# An antibody Fv against a Faecalibacillus PemK/MazF family toxin

The surface covered by this antibody joined a helix bearing two phenylalanines to neighbouring loops rich in polar and charged side chains. It belonged to a PemK/MazF family toxin from a type II toxin-antitoxin system of Faecalibacillus. All structures and binding effects were computed, not measured.

Target sequence: MYSICGSVANKYHYCDVFWVDLNNKCTGYYQHKQSGLRPCIIVSNDFNNSFCDLVTIIPVTTKKDNLPQHRSIMLRGRKNYILPEQITTIPKKWLKEKMCHLNDANIQEVKMSMKIQYNL

Starting design: VH: EVQLVQSGAEVKKPGSSVKVSCKASGGNFNDAFISWVRQAPGQGLEWMGGIFPGPGTTNYAQKFQGRVTITADESTSTAYMELSSLRSEDTAVYYCARYEYIDADSDDGGASWGQGTLVTVSS VL: NFMLTQPHSVSESPGKTVTISCTRSSGNIGSSYVYWYQQRPGSAPTTVIYRGDKRPSGVPDRFSGSIDSSSNSASLTISGLKTEDEADYYCQSADLSRQSLVFGGGTKLTVL

Residues are numbered sequentially along each chain, not by an antibody scheme. At the start, VH Phe33, Phe52 and Tyr99 and VL Ala94, Leu96, Gln99 and Leu101 gathered around target Phe47 and Phe51. VL Tyr33 lay along target Ser50 to Asp53, while VH Asp31, Tyr101 and Ile102 faced the target loop carrying Lys11 and His13. Each new design was made from, and compared with, the best so far, called the working design.

## 1. VL Tyr33Asn

With VL Tyr33Asn, the antibody was predicted to bind more loosely. This CDR-L1 tyrosine had rested against target Ser50 to Asp53 and hydrogen-bonded to Asp53, Lys92 and the Cys52 backbone. Asparagine kept only the packing and backbone hydrogen bond with target Phe51, probably because it was too short to span the patch. A new salt bridge from VL Arg51 to target Asp53 did not make up the difference.

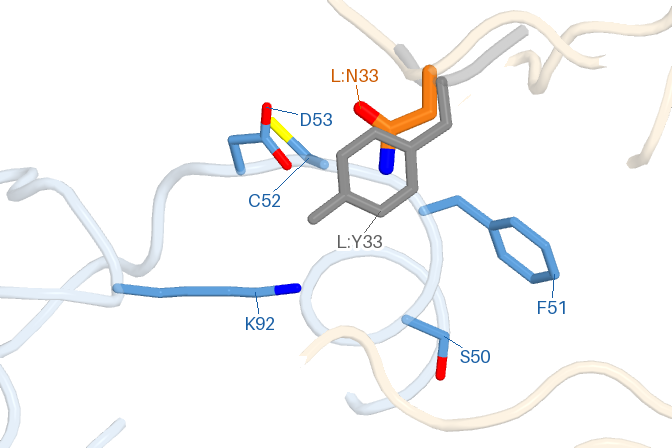
VL Tyr33Asn, with the old side chain in gray, the new in orange, and target Ser50 to Asp53 and Lys92 in blue. Throughout, dashed lines are the polar contacts of just the one model drawn; the text follows the consensus of the predictions, so the two can differ.

## 2. VL Tyr33Leu

In the VL Tyr33Leu variant, predicted recognition was poorer than in the working design. Leucine preserved the backbone bond to target Phe51 and most of the packing, but lost Ser50 and the hydrogen bonds to Cys52, Asp53 and Lys92. Hydrophobic bulk alone apparently could not replace a ring tipped with a hydroxyl, and tyrosine stayed.

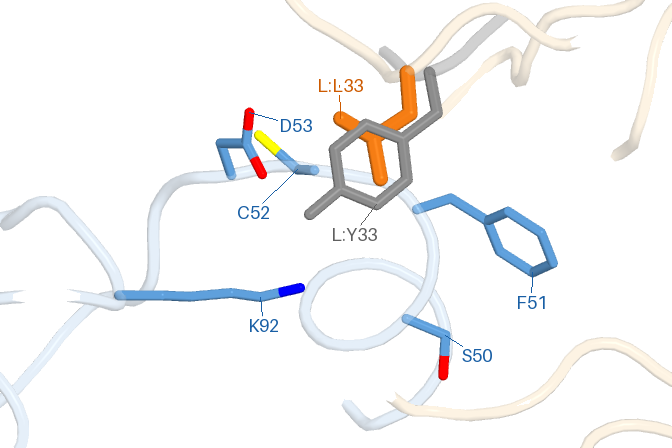
VL Tyr33Leu beside target Ser50 to Asp53 and Lys92.

## 3. VH Ile102Trp

The binding prediction for VH Ile102Trp was essentially no change. Isoleucine in CDR-H3 had leaned on target Lys11, whereas tryptophan only grazed Asn10, Lys11 and Tyr12. The large ring seemed to find no pocket on this polar loop, and it was not adopted.

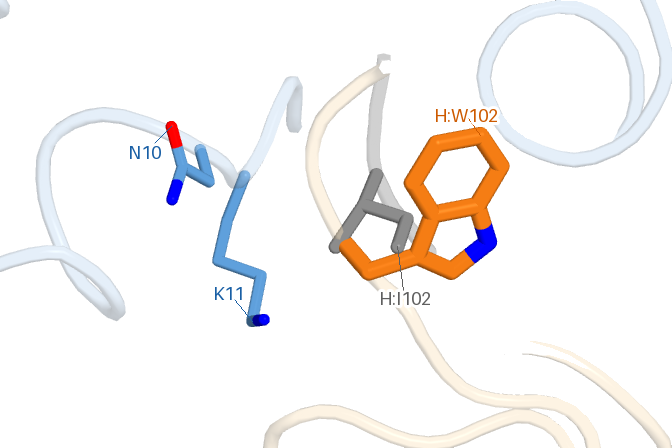
VH Ile102Trp near target Asn10 and Lys11.

## 4. VL Ala94Tyr

Once VL Ala94Tyr was made, the antibody was expected to bind far worse. Either residue at this CDR-L3 position touched target Phe47 and Phe51, but with tyrosine present, VL Tyr33 lost target Ser50 and VL Leu101 lost Phe51. The ring probably crowded a space suited to a methyl group, so alanine remained.

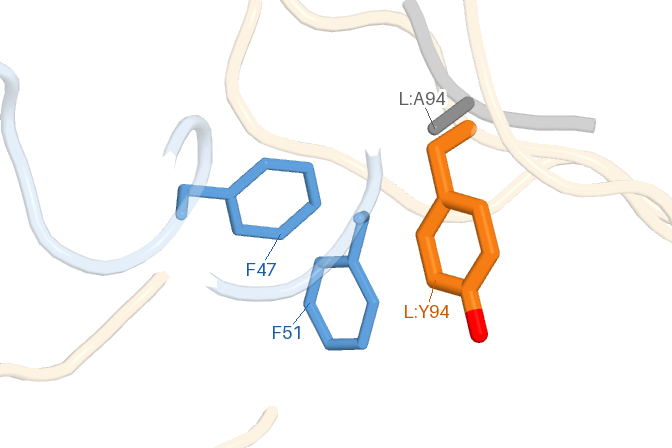
VL Ala94Tyr with target Phe47 and Phe51.

## 5. VH Asn30Ser, VH Tyr99Leu and VL Tyr33Pro

The antibody bearing VH Asn30Ser, VH Tyr99Leu and VL Tyr33Pro was predicted to hold the target less well. VH Ser30 lost a faint contact with target His13, VH Leu99 scarcely reached Phe51, and the VL proline, lacking both a hydroxyl and a backbone NH, made none of tyrosine's hydrogen bonds.

The antibody shifted, drawing VH Tyr101 off target His13 while VH Asn59 met Phe47, VL Ser32 bonded to the Phe51 backbone and VL Arg51 paired with Asp53. The loss could not be assigned to one change, and all were dropped.

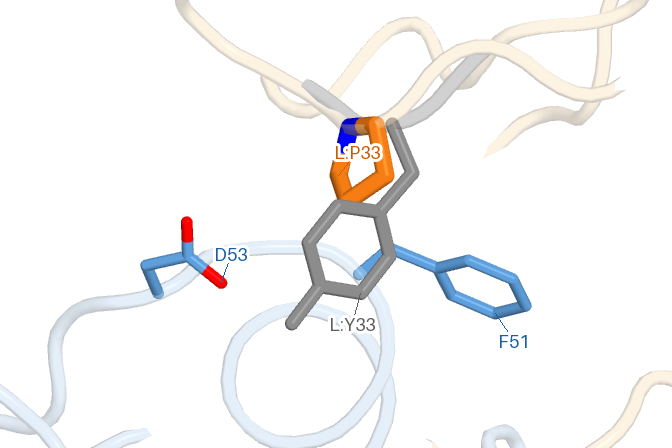
VL Tyr33Pro near target Phe51 and Asp53, with the old binder laid onto the new pose.

## 6. VH Ile102Gly

With VH Ile102Gly, the modelled antibody bound more tightly. Glycine gave up the packing on target Lys11 and only brushed the surface, but VH Glu100 gained a salt bridge to that lysine and VL Tyr35 settled against target Phe51. Removing the branched side chain may have freed CDR-H3 to bring the opposite charges together. This became the working design.

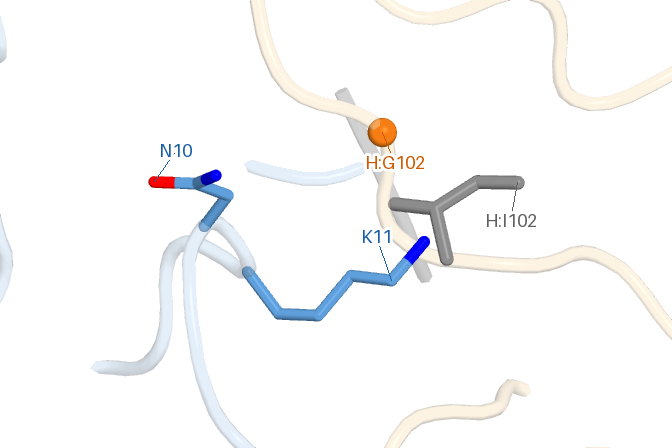
VH Ile102Gly near target Asn10 and Lys11.

## 7. VH Tyr101Met

In the VH Tyr101Met variant, computed recognition improved. Methionine lay against target His13 and Asp46, just as the CDR-H3 tyrosine had in the working design. A flexible side chain may have fitted more comfortably, though the contacts did not explain the gain. The change was carried forward.

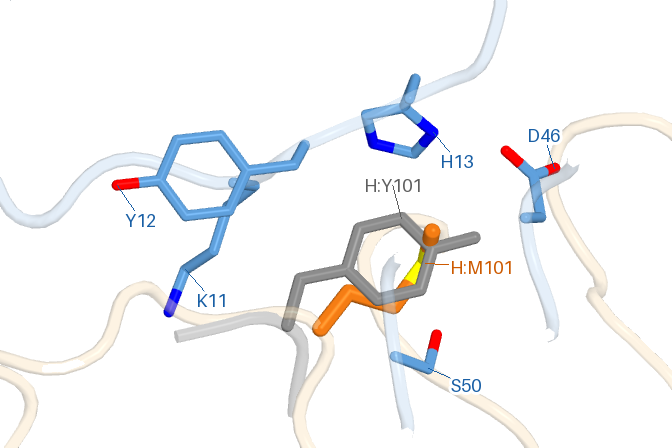
VH Tyr101Met among target Lys11, Tyr12, His13, Asp46 and Ser50.

## 8. VL Ser32Gly

The prediction for VL Ser32Gly was a loss of binding. Both residues only skimmed target Phe51 and Cys52, so the contacts offered no reason. Glycine might have loosened CDR-L1 next to VL Tyr33, and serine was retained.

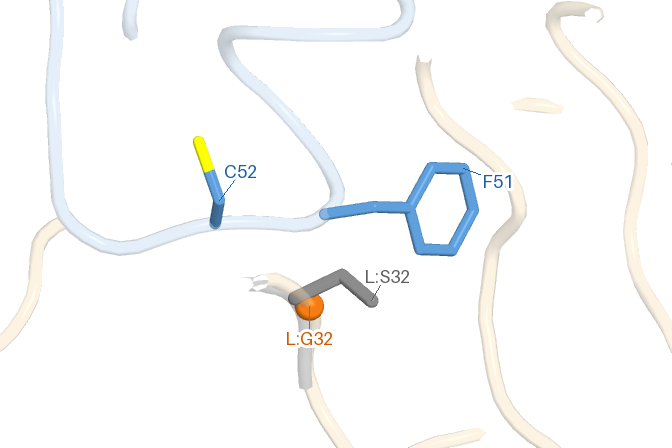
VL Ser32Gly beside target Phe51 and Cys52.

## 9. VL Leu96Phe

When VL Leu96Phe was made, the antibody was expected to bind worse. Leucine in CDR-L3 had covered target Phe47 and Cys52, and phenylalanine added Asn48 and Phe51. VH Glu100 also gained packing on target Lys11, and VL Gln99 a hydrogen bond to Asn45. These additions left the loss unexplained, although the rigid ring may have fitted awkwardly. The change was discarded.

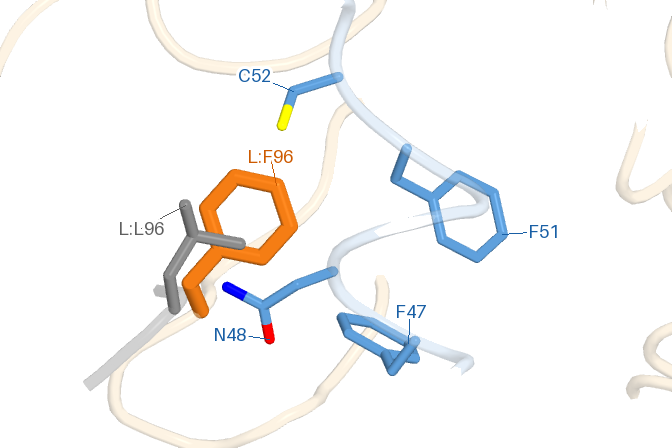
VL Leu96Phe with target Phe47, Asn48, Phe51 and Cys52.

## 10. VL Ser31Trp

The antibody bearing VL Ser31Trp was predicted to hold on about as well as the working design. Like serine, tryptophan made only glancing contact with target Cys52. This CDR-L1 position seemed too peripheral for extra bulk to help, and serine stayed.

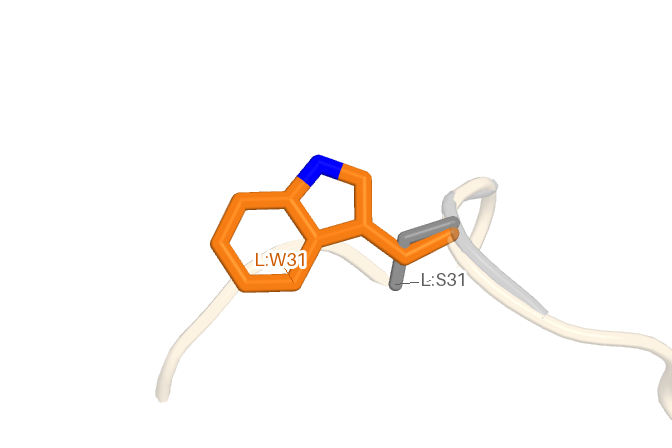
VL Ser31Trp, with no target residue close enough to be drawn.

## 11. VH Phe33Tyr, VH Ala104Gly and VL Ser32Gly

With VH Phe33Tyr, VH Ala104Gly and VL Ser32Gly, predicted binding was looser. The CDR-H1 tyrosine kept phenylalanine's packing on target Phe47 and Phe51, VH Gly104 came into slight contact with target Ala9, and VL Gly32 remained at the margin of target Phe51 and Cys52. The VL change had been unfavorable alone and was a plausible cause here. None was kept.

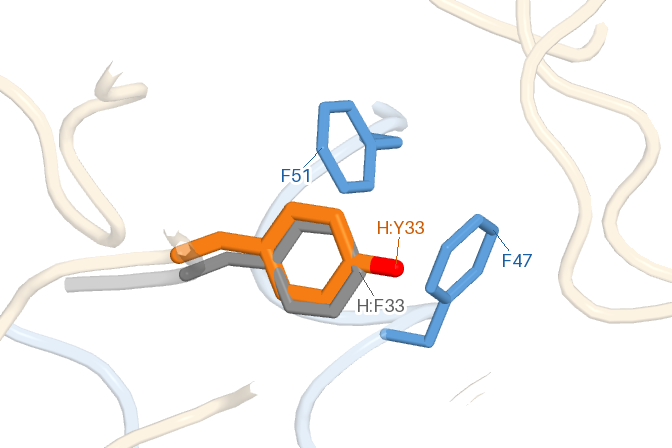
VH Phe33Tyr against target Phe47 and Phe51.

## 12. VH Phe33Tyr, VH Asp103Ser and VL Leu96Ile

In the variant combining VH Phe33Tyr, VH Asp103Ser and VL Leu96Ile, predicted recognition improved. VH Tyr33 preserved the aromatic contacts, while VL Ile96 extended leucine's reach from target Phe47 and Cys52 to Asn48 and Phe51.

VH Asp103 had formed a backbone hydrogen bond with target Asn10 and rested on Tyr12. Serine touched the target only lightly, but the backbone of neighbouring VH Gly102 now hydrogen-bonded to target Ser50 and the Tyr12 backbone. CDR-H3 may have found a better seat, although no single change could be credited. All three entered the working design.

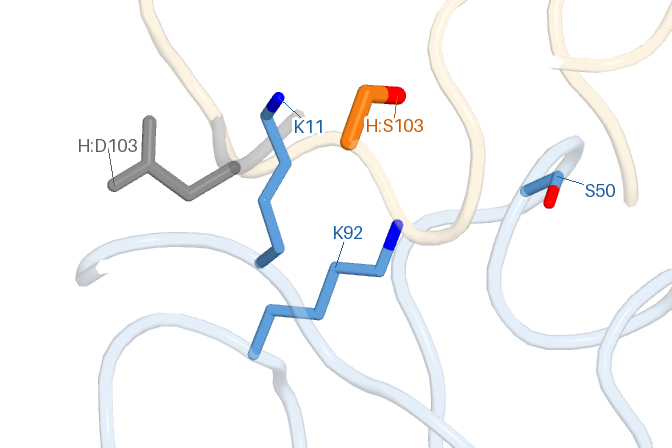
VH Asp103Ser near target Lys11, Ser50 and Lys92, with the old binder laid onto the new pose.

## 13. VH Gly102Ile

The computed result for VH Gly102Ile was a loss of binding. Glycine's backbone bonds to target Tyr12 and Ser50 gave way to fleeting contacts. VH Ser103 gained packing and a backbone bond with target Asn10, and VH Asn59 met Phe47, without compensating. A bulky side chain probably hindered the loop's close approach, consistent with design 6, and glycine stayed.

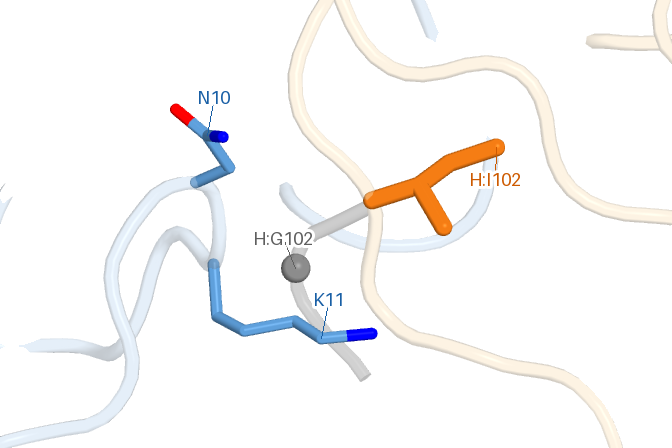
VH Gly102Ile near target Asn10 and Lys11, with the old binder laid onto the new pose.

## 14. VL Ala94Tyr

When VL Ala94Tyr was made in this later background, the antibody was again expected to bind far worse. Tyrosine still touched target Phe47 and Phe51, but the neighbouring losses of design 4 recurred, and VH Asp31 also lost its hydrogen bond to target His13. The repetition strengthened the case for crowding, and alanine was kept.

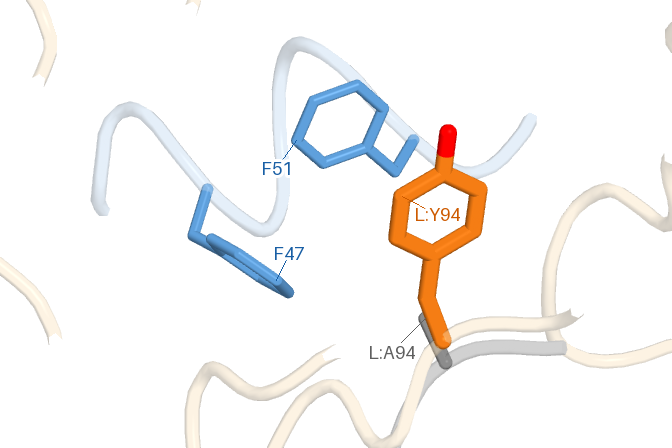
VL Ala94Tyr beside target Phe47 and Phe51.

## 15. VH Asp31Asn, VL Asp95Ile and VL Ser100Asp

The antibody bearing VH Asp31Asn, VL Asp95Ile and VL Ser100Asp was predicted to hold the target about equally well. Asparagine in CDR-H1 preserved the hydrogen bond to target His13, suggesting that this bond needed no negative charge. Both CDR-L3 positions only grazed target Phe47, before and after. The working design stood.

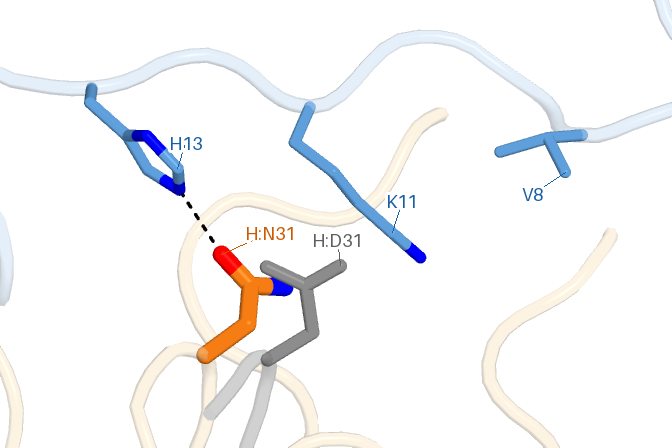
VH Asp31Asn near target Val8, Lys11 and His13.

## What the target wanted from a binder

Design 12 was the best overall, with far better predicted binding than the start and a confidently modelled interface. It carried VH Phe33Tyr, Tyr101Met, Ile102Gly and Asp103Ser, together with VL Leu96Ile.

Final design: VH: EVQLVQSGAEVKKPGSSVKVSCKASGGNFNDAYISWVRQAPGQGLEWMGGIFPGPGTTNYAQKFQGRVTITADESTSTAYMELSSLRSEDTAVYYCARYEMGSADSDDGGASWGQGTLVTVSS VL: NFMLTQPHSVSESPGKTVTISCTRSSGNIGSSYVYWYQQRPGSAPTTVIYRGDKRPSGVPDRFSGSIDSSSNSASLTISGLKTEDEADYYCQSADISRQSLVFGGGTKLTVL

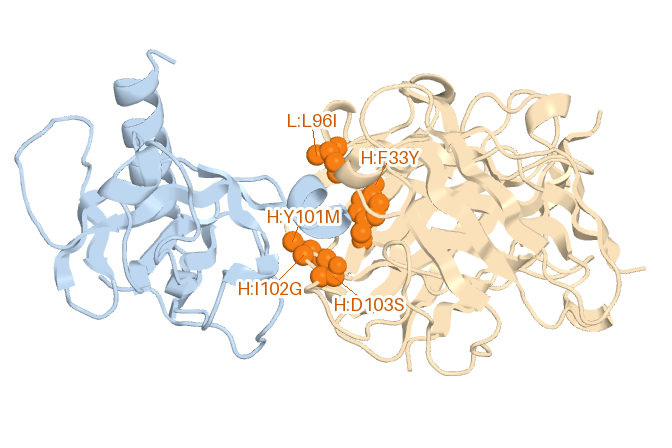
The final complex, with the target in pale blue, the binder in pale orange and side chains that differ from the start as orange spheres.

The predictions favored a largely hydrophobic enclosure for target Phe47 and Phe51, with aromatic rings at VH 33, 52 and 99, aliphatic side chains at VL 96 and 101, and a small alanine at VL 94. Beside it they favored tyrosine at VL 33, which combined packing with hydrogen bonds to target Asp53 and Lys92. Along the target's Lys11 to His13 loop, the preferred design offered a hydrogen-bonding group at VH 31, an acid at VH 100, methionine at VH 101 and glycine at VH 102, whose backbone made the bonds.

The predictions argued most strongly against tyrosine at VL 94, and also against replacing VL Tyr33, placing phenylalanine at VL 96 or glycine at VL 32, and restoring isoleucine at VH 102. Tryptophan at the margins brought no predicted benefit, and touching more of this target did not reliably mean fitting it better.